# Substitutions in a minibinder designed against a DUF86 domain-containing protein

The target is a DUF86 domain-containing protein from Oceanospirillales.

Target sequence: MTSTTILEATEKLDQFIHVLDDLYWESSQMEHKDILHNLARNLTDELIELHKVSIQDGHFKYEPISEQLRTISPQLAWLGDNLSMVARRTRTFSDAQPMVREIQMLIN

Starting binder sequence: SEEEERQSMRSYYKKRIKKLLEKLKKVKDESKRAKIIEYLTILNDAYKEGKILDKDELREEFKDVIFN

Predicted complex (target, then binder):
């Protein structure tokens, strides 16, 4: 497994949460929006926890902090499998596709 | 409807949280960062629990980190 720093994890989570917002607005079904919201909410909670870490400690190895992160793995997997149905724009699909896998690896 | 209110609250909290996270990227002062994080925590926790916040009261309490 590749060691990811707290700073790197913070940047990856931030980027993915922006992509989740794009996906939320592009999705047409409330069930999809609920999944996207739950993913964004739990990942935002983790991002806030990472920001509580001192700036000077950003080079330390990232380990997931929130217990709730394990609960979103099925929804994240669902998103990866169904991304073409959720992303209405080619650009959003292209941005999101590699990030889903990256975040799965990050929080595993 | 409750569903429409829930979606409206989601939109409001997401917008506010996004703005504060962008600001947090630029702020290096630990005291100011702590205040921004306090505001973020209140917003995210309230939405997780479905609480209705007094938006004007919170904006006034945290105005120094919003506008600076």

All structures and binding effects here are model predictions, and experiments might show something different.

1. Arg10→Gln, in the binder's first helix, leaves predicted affinity about the same as in the starting design, which remains the baseline. Arginine forms a salt bridge with target Asp34 and rests against His37, whereas the shorter, neutral glutamine makes no steady contact. Binder Arg6 also loses its bridge to Asp34, so these charge pairs appear dispensable in this setting.

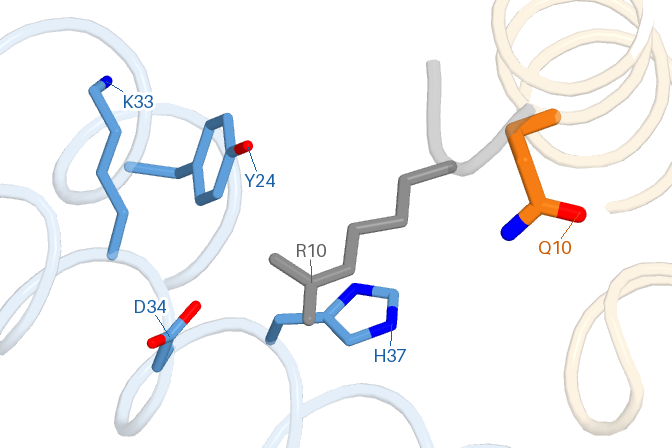
Arg10→Gln near target Asp34 and His37, with the old side chain in gray, the new one in orange and target residues in blue. The close-ups each come from a single predicted structure, whose polar contacts are dashed; the text follows the consensus of the predictions, so the two can differ.

2. Leu21→Thr, further along the first helix, has no appreciable effect on predicted affinity. Threonine keeps leucine's contact with target Leu47, suggesting that a smaller side chain with a methyl group can serve here.

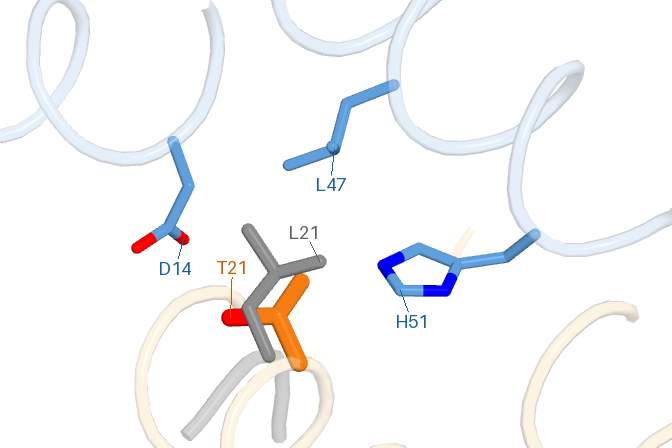
Leu21→Thr with target Asp14, Leu47 and His51.

3. With Glu22→Asn in the same helix, predicted affinity is essentially unchanged. Glutamate hydrogen-bonds to target His18 but lies near the like charge of Asp14. Asparagine removes the repulsion and only grazes His18, so benefit and cost may cancel.

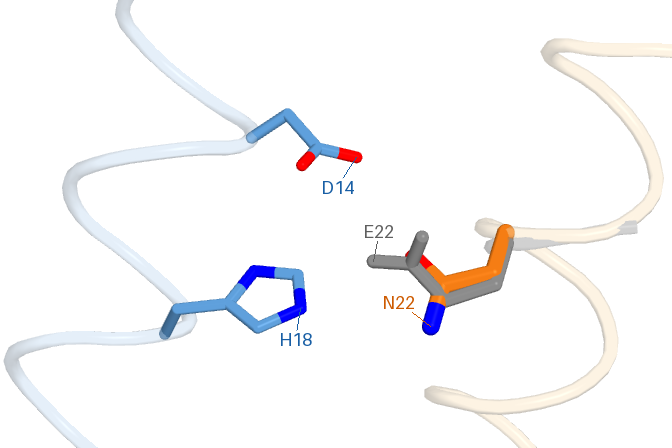
Glu22→Asn beside target Asp14 and His18.

4. Leu24→Pro sharply decreases predicted affinity. Leucine lies against target His51, and the variant cannot be placed reliably on the target. Proline lacks a backbone amide hydrogen, so it probably distorts the first helix as well as removing leucine's nonpolar surface.

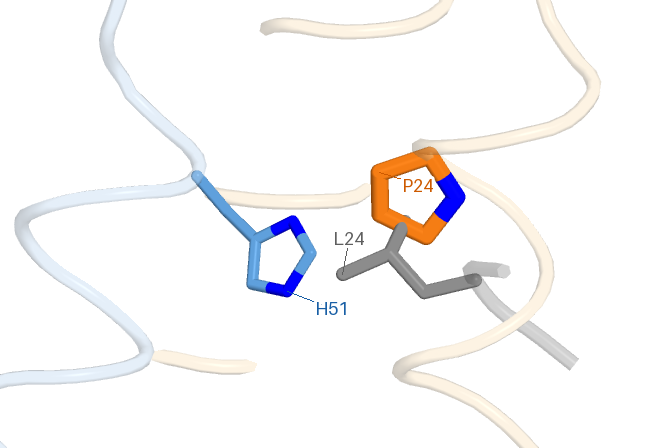
Leu24→Pro near target His51.

5. Predicted affinity decreases with Ile37→Gln, in the binder's second helix. Isoleucine nestles against target His51 and Lys52, while glutamine keeps the Lys52 contact and hydrogen-bonds to the His51 backbone. That bond seems a poor exchange for a compact hydrophobic fit.

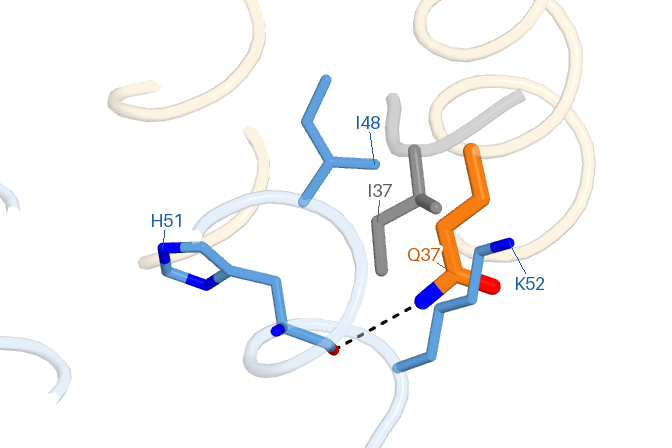
Ile37→Gln among target Ile48, His51 and Lys52.

6. Glu3→Gln, near the binder's N-terminus, makes little difference to predicted affinity. Glutamate touches target Met30 and glutamine holds no lasting contact, which suggests that this edge of the interface contributes little.

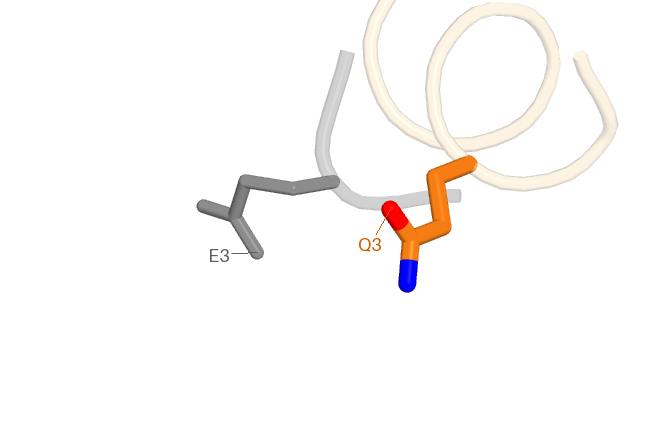
Glu3→Gln, with the old binder superimposed on the new pose and no target residue near enough to draw.

7. Leu21→Gly causes a large decrease in predicted affinity. No dependable binding mode emerges. Unlike the tolerated threonine, glycine has no side chain to meet target Leu47, and its flexibility may also weaken the helix.

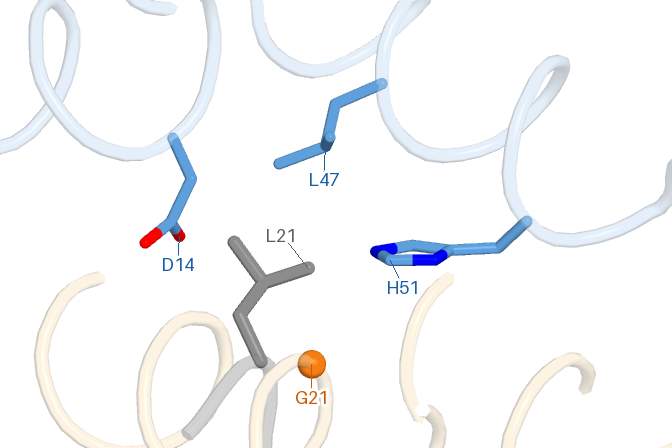
Leu21→Gly with target Asp14, Leu47 and His51.

8. On Arg33→Tyr, in the second helix, predicted affinity decreases steeply. Arginine hydrogen-bonds to target His51 and leans on Ile55. Tyrosine does both, and adds packing and a backbone hydrogen bond with His51, so the local contacts do not explain the result. At the far end, binder Glu3 leaves target Met30 and Arg6 leaves Asp34, but both losses are tolerated in variant 1.

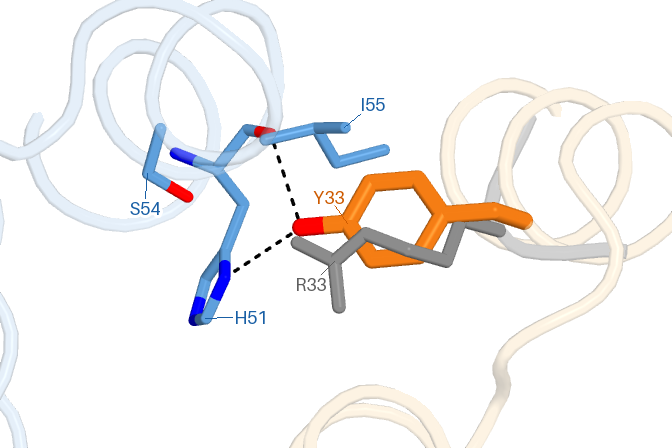
Arg33→Tyr beside target His51, Ser54 and Ile55.

9. Predicted affinity holds roughly steady with Lys25→Ser, late in the first helix. Serine loses lysine's salt bridge to target Asp14, while binder Glu22 loses both its hydrogen bond to His18 and its unfavorable proximity to Asp14. This polar cluster seems to offer little net benefit.

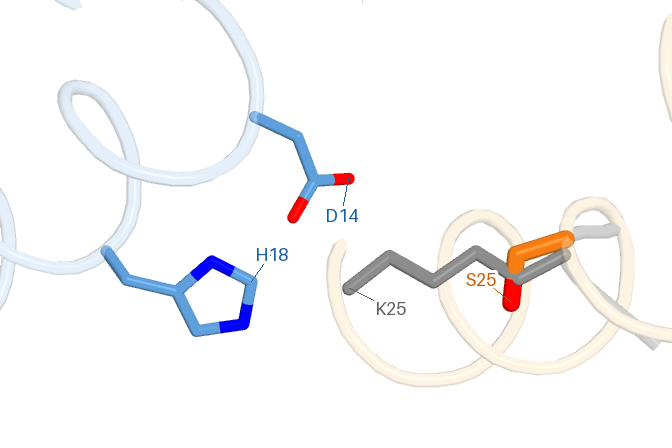
Lys25→Ser near target Asp14 and His18.

10. Ile37→Phe decreases predicted affinity greatly. Isoleucine's fit against target His51 and Lys52 gives way to an uncertain pose. Since the polar glutamine is also unfavorable, the site probably selects for both nonpolar character and shape, with little room for a ring.

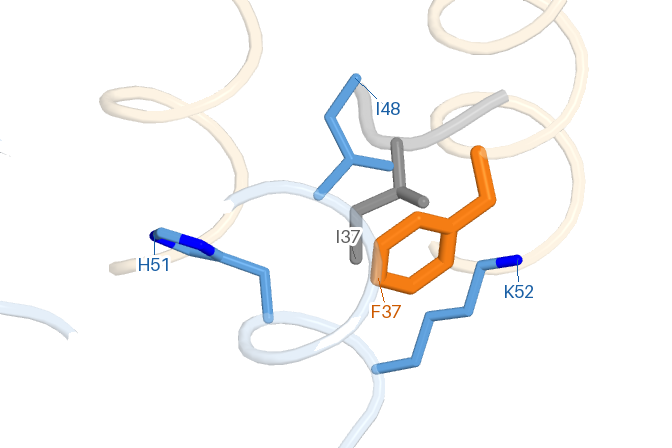
Ile37→Phe among target Ile48, His51 and Lys52.

11. Gln7→Glu, in the first helix, increases predicted affinity, and the variant becomes the baseline. Glutamine touches only target Met30. Glutamate retains this contact and also lies against Tyr24, hydrogen-bonding to it. The side chains are nearly the same size, so the gain plausibly comes from the carboxylate, a strong acceptor for a tyrosine hydroxyl.

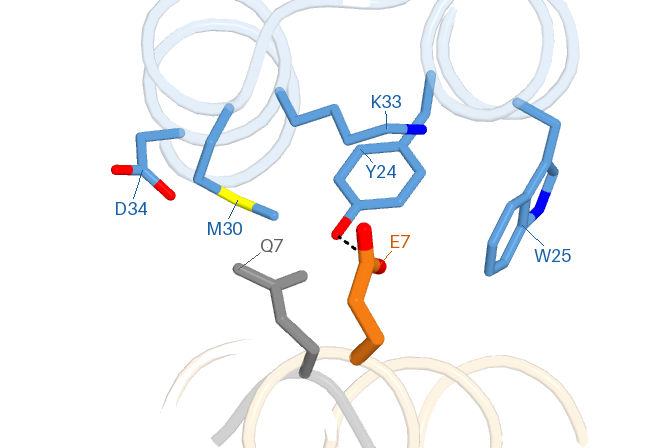
Gln7→Glu with target Tyr24, Trp25, Met30, Lys33 and Asp34.

12. Arg10→Leu decreases predicted affinity relative to the new baseline. Here arginine hydrogen-bonds to and rests against target Tyr24 and His37, besides pairing with Asp34. Leucine merely brushes His37, and binder Glu7 loses its packing with Tyr24 and Met30. Given that glutamine is tolerated in the starting design, arginine may matter more alongside Glu7, or leucine may simply suit these polar surroundings less well.

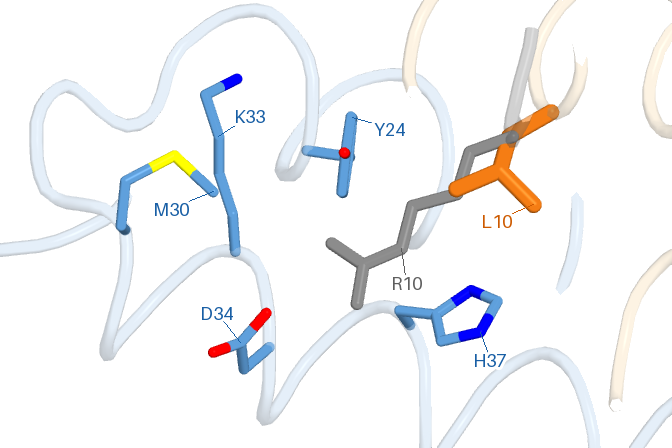
Arg10→Leu near target Tyr24, Asp34 and His37.

13. With Glu7→Tyr, predicted affinity decreases. Tyrosine keeps the contact with target Met30 and hydrogen-bonds to Asp34, but gives up glutamate's interactions with Tyr24, against which binder Arg10 also stops packing. Both glutamine and tyrosine miss Tyr24 and fare worse than glutamate, supporting the importance of that residue.

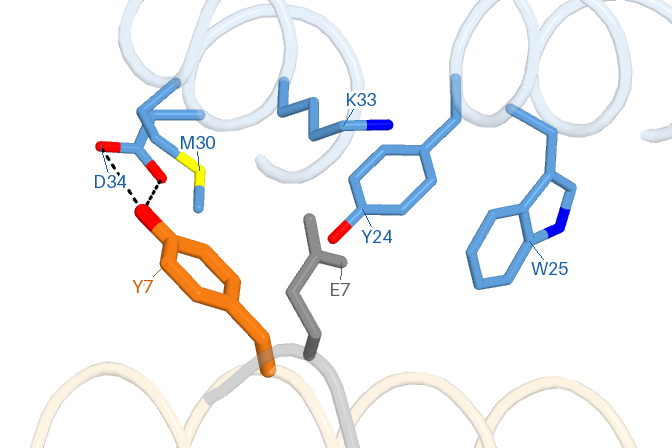
Glu7→Tyr with target Tyr24, Met30 and Asp34.

14. Glu30→Gln, early in the second helix, leaves predicted affinity much as it was. Glutamate only skims target Ile55, and glutamine has no persistent partner. A salt bridge appears elsewhere, between binder Glu7 and target Lys33, without evident benefit, and the baseline keeps Glu30.

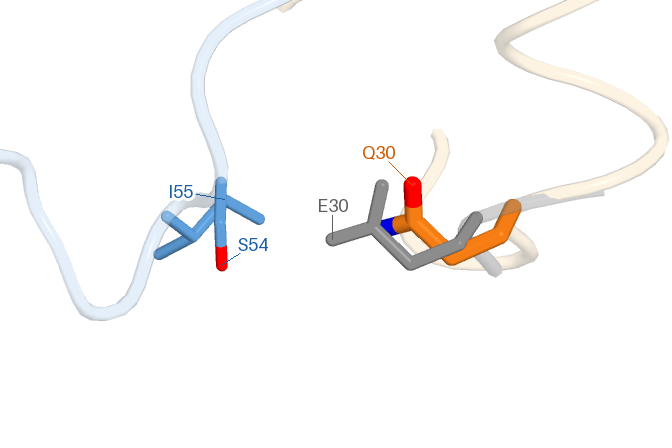
Glu30→Gln near target Ser54 and Ile55.

15. Predicted affinity increases with Lys18→Phe, midway along the first helix, and this substitution joins Glu7 in the baseline. Lysine by now scarcely reaches target His18, whereas phenylalanine lies across Ile17, His18 and Asp21. The ring probably buries surface that the flexible, charged lysine leaves exposed. Binder Glu7 also gains contact with target Lys33.

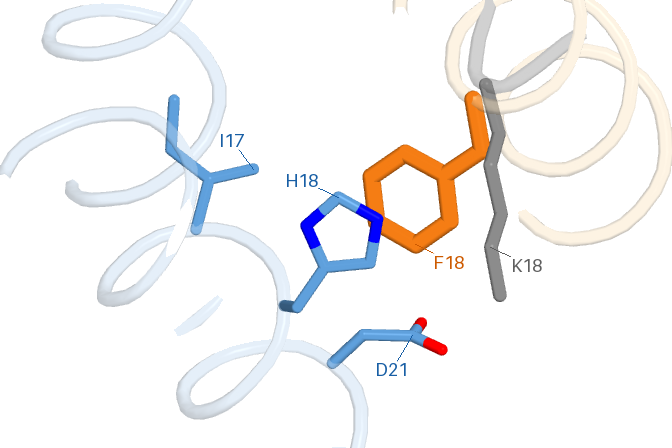
Lys18→Phe against target Ile17, His18 and Asp21.

16. Arg6→Trp, early in the first helix, produces no clear change in predicted affinity. Arginine touches target Met30 and pairs with Asp34, while tryptophan settles against His37. Binder Arg10 switches its salt bridge from Asp34 to Asp21, so the variant appears to trade one set of contacts for another of similar value.

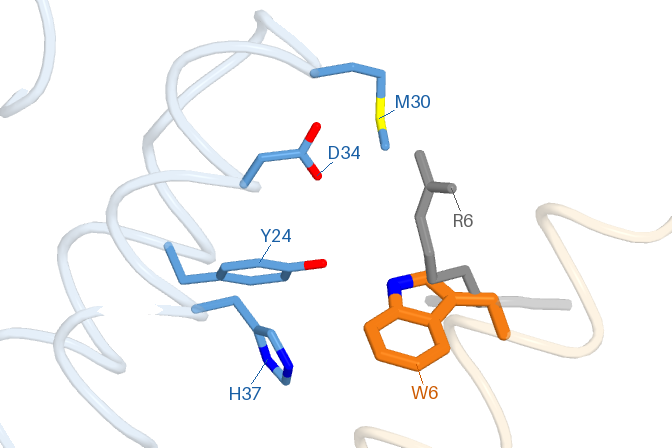
Arg6→Trp near target Met30, Asp34 and His37.

17. Leu40→Phe, in the second helix, brings a large increase in predicted affinity and is carried into the baseline. Leucine contacts target Ile48, and phenylalanine extends this contact to Thr44, probably filling space along the target helix. Smaller shifts may contribute: binder Glu30 gains a hydrogen bond to the Ile55 backbone, and Glu22 is no longer close to the like-charged Asp14.

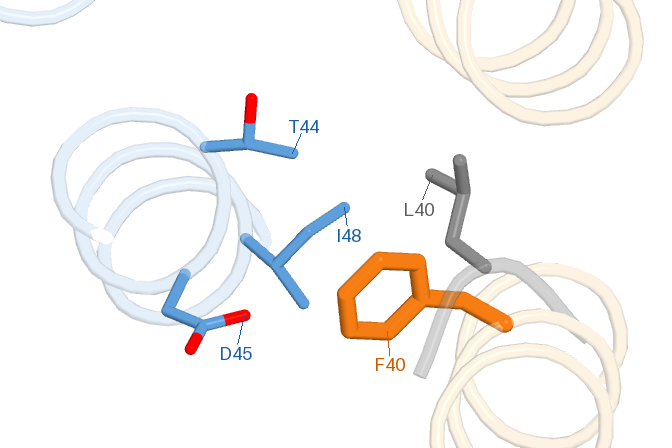
Leu40→Phe beside target Thr44, Asp45 and Ile48.

18. Ile37→Trp markedly decreases predicted affinity. As with phenylalanine at this position, the variant has no trustworthy pose. The indole is probably too bulky for the space isoleucine occupies beside target His51 and Lys52, although a ring is welcome just one helical turn away.

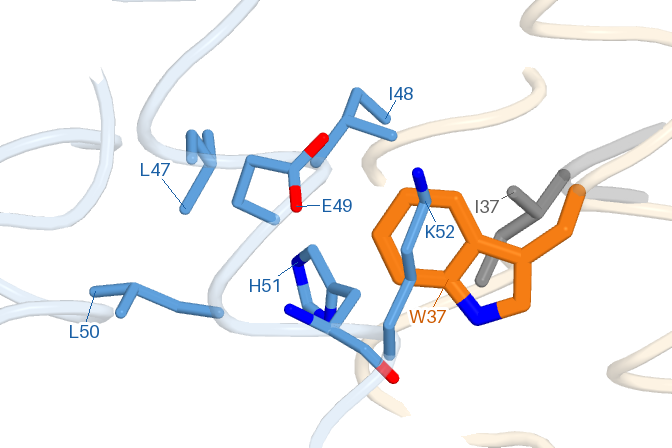
Ile37→Trp, with the variant overlaid on the earlier design's pose, near target Ile48, His51 and Lys52.

The best design overall is variant 17, which carries Gln7→Glu/Lys18→Phe/Leu40→Phe. Its predicted affinity is far higher than that of the starting design, and its interface is modelled with confidence.

Final binder sequence: SEEEERESMRSYYKKRIFKLLEKLKKVKDESKRAKIIEYFTILNDAYKEGKILDKDELREEFKDVIFN

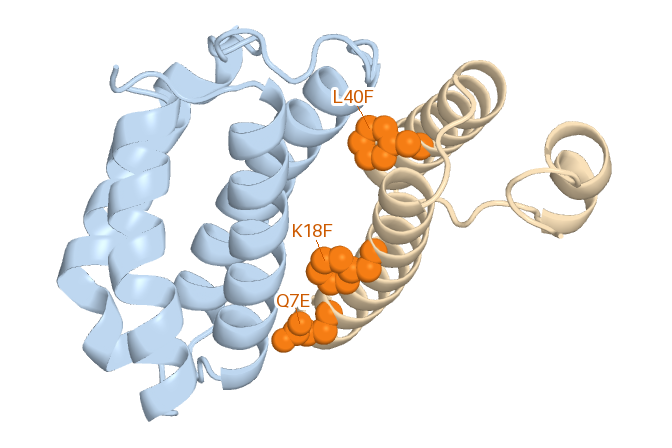
The final complex, with the target in pale blue, the binder in pale orange and the side chains that differ from the start as orange spheres.

The predictions favor a binder that covers the target helix from Thr44 to Lys52 with nonpolar side chains of well-matched size. Binder position 40 benefits most from enlargement, with phenylalanine against target Thr44 and Ile48, while position 37 prefers isoleucine to polar or aromatic replacements. Position 21 accepts leucine or threonine against target Leu47. Leu24 and Arg33, both contacting target His51, are best retained, although only one alternative is tested for each.

Elsewhere, the predictions favor an aromatic ring at binder position 18, over target Ile17, His18 and Asp21, and glutamate at position 7, supported by Arg10, to engage target Tyr24. Binder positions 3, 6, 22, 25 and 30 tolerate the substitutions tried, even when a salt bridge is lost. The changes to avoid are glycine at 21, proline at 24, tyrosine at 7 or 33, leucine at 10, and glutamine or a large ring at 37.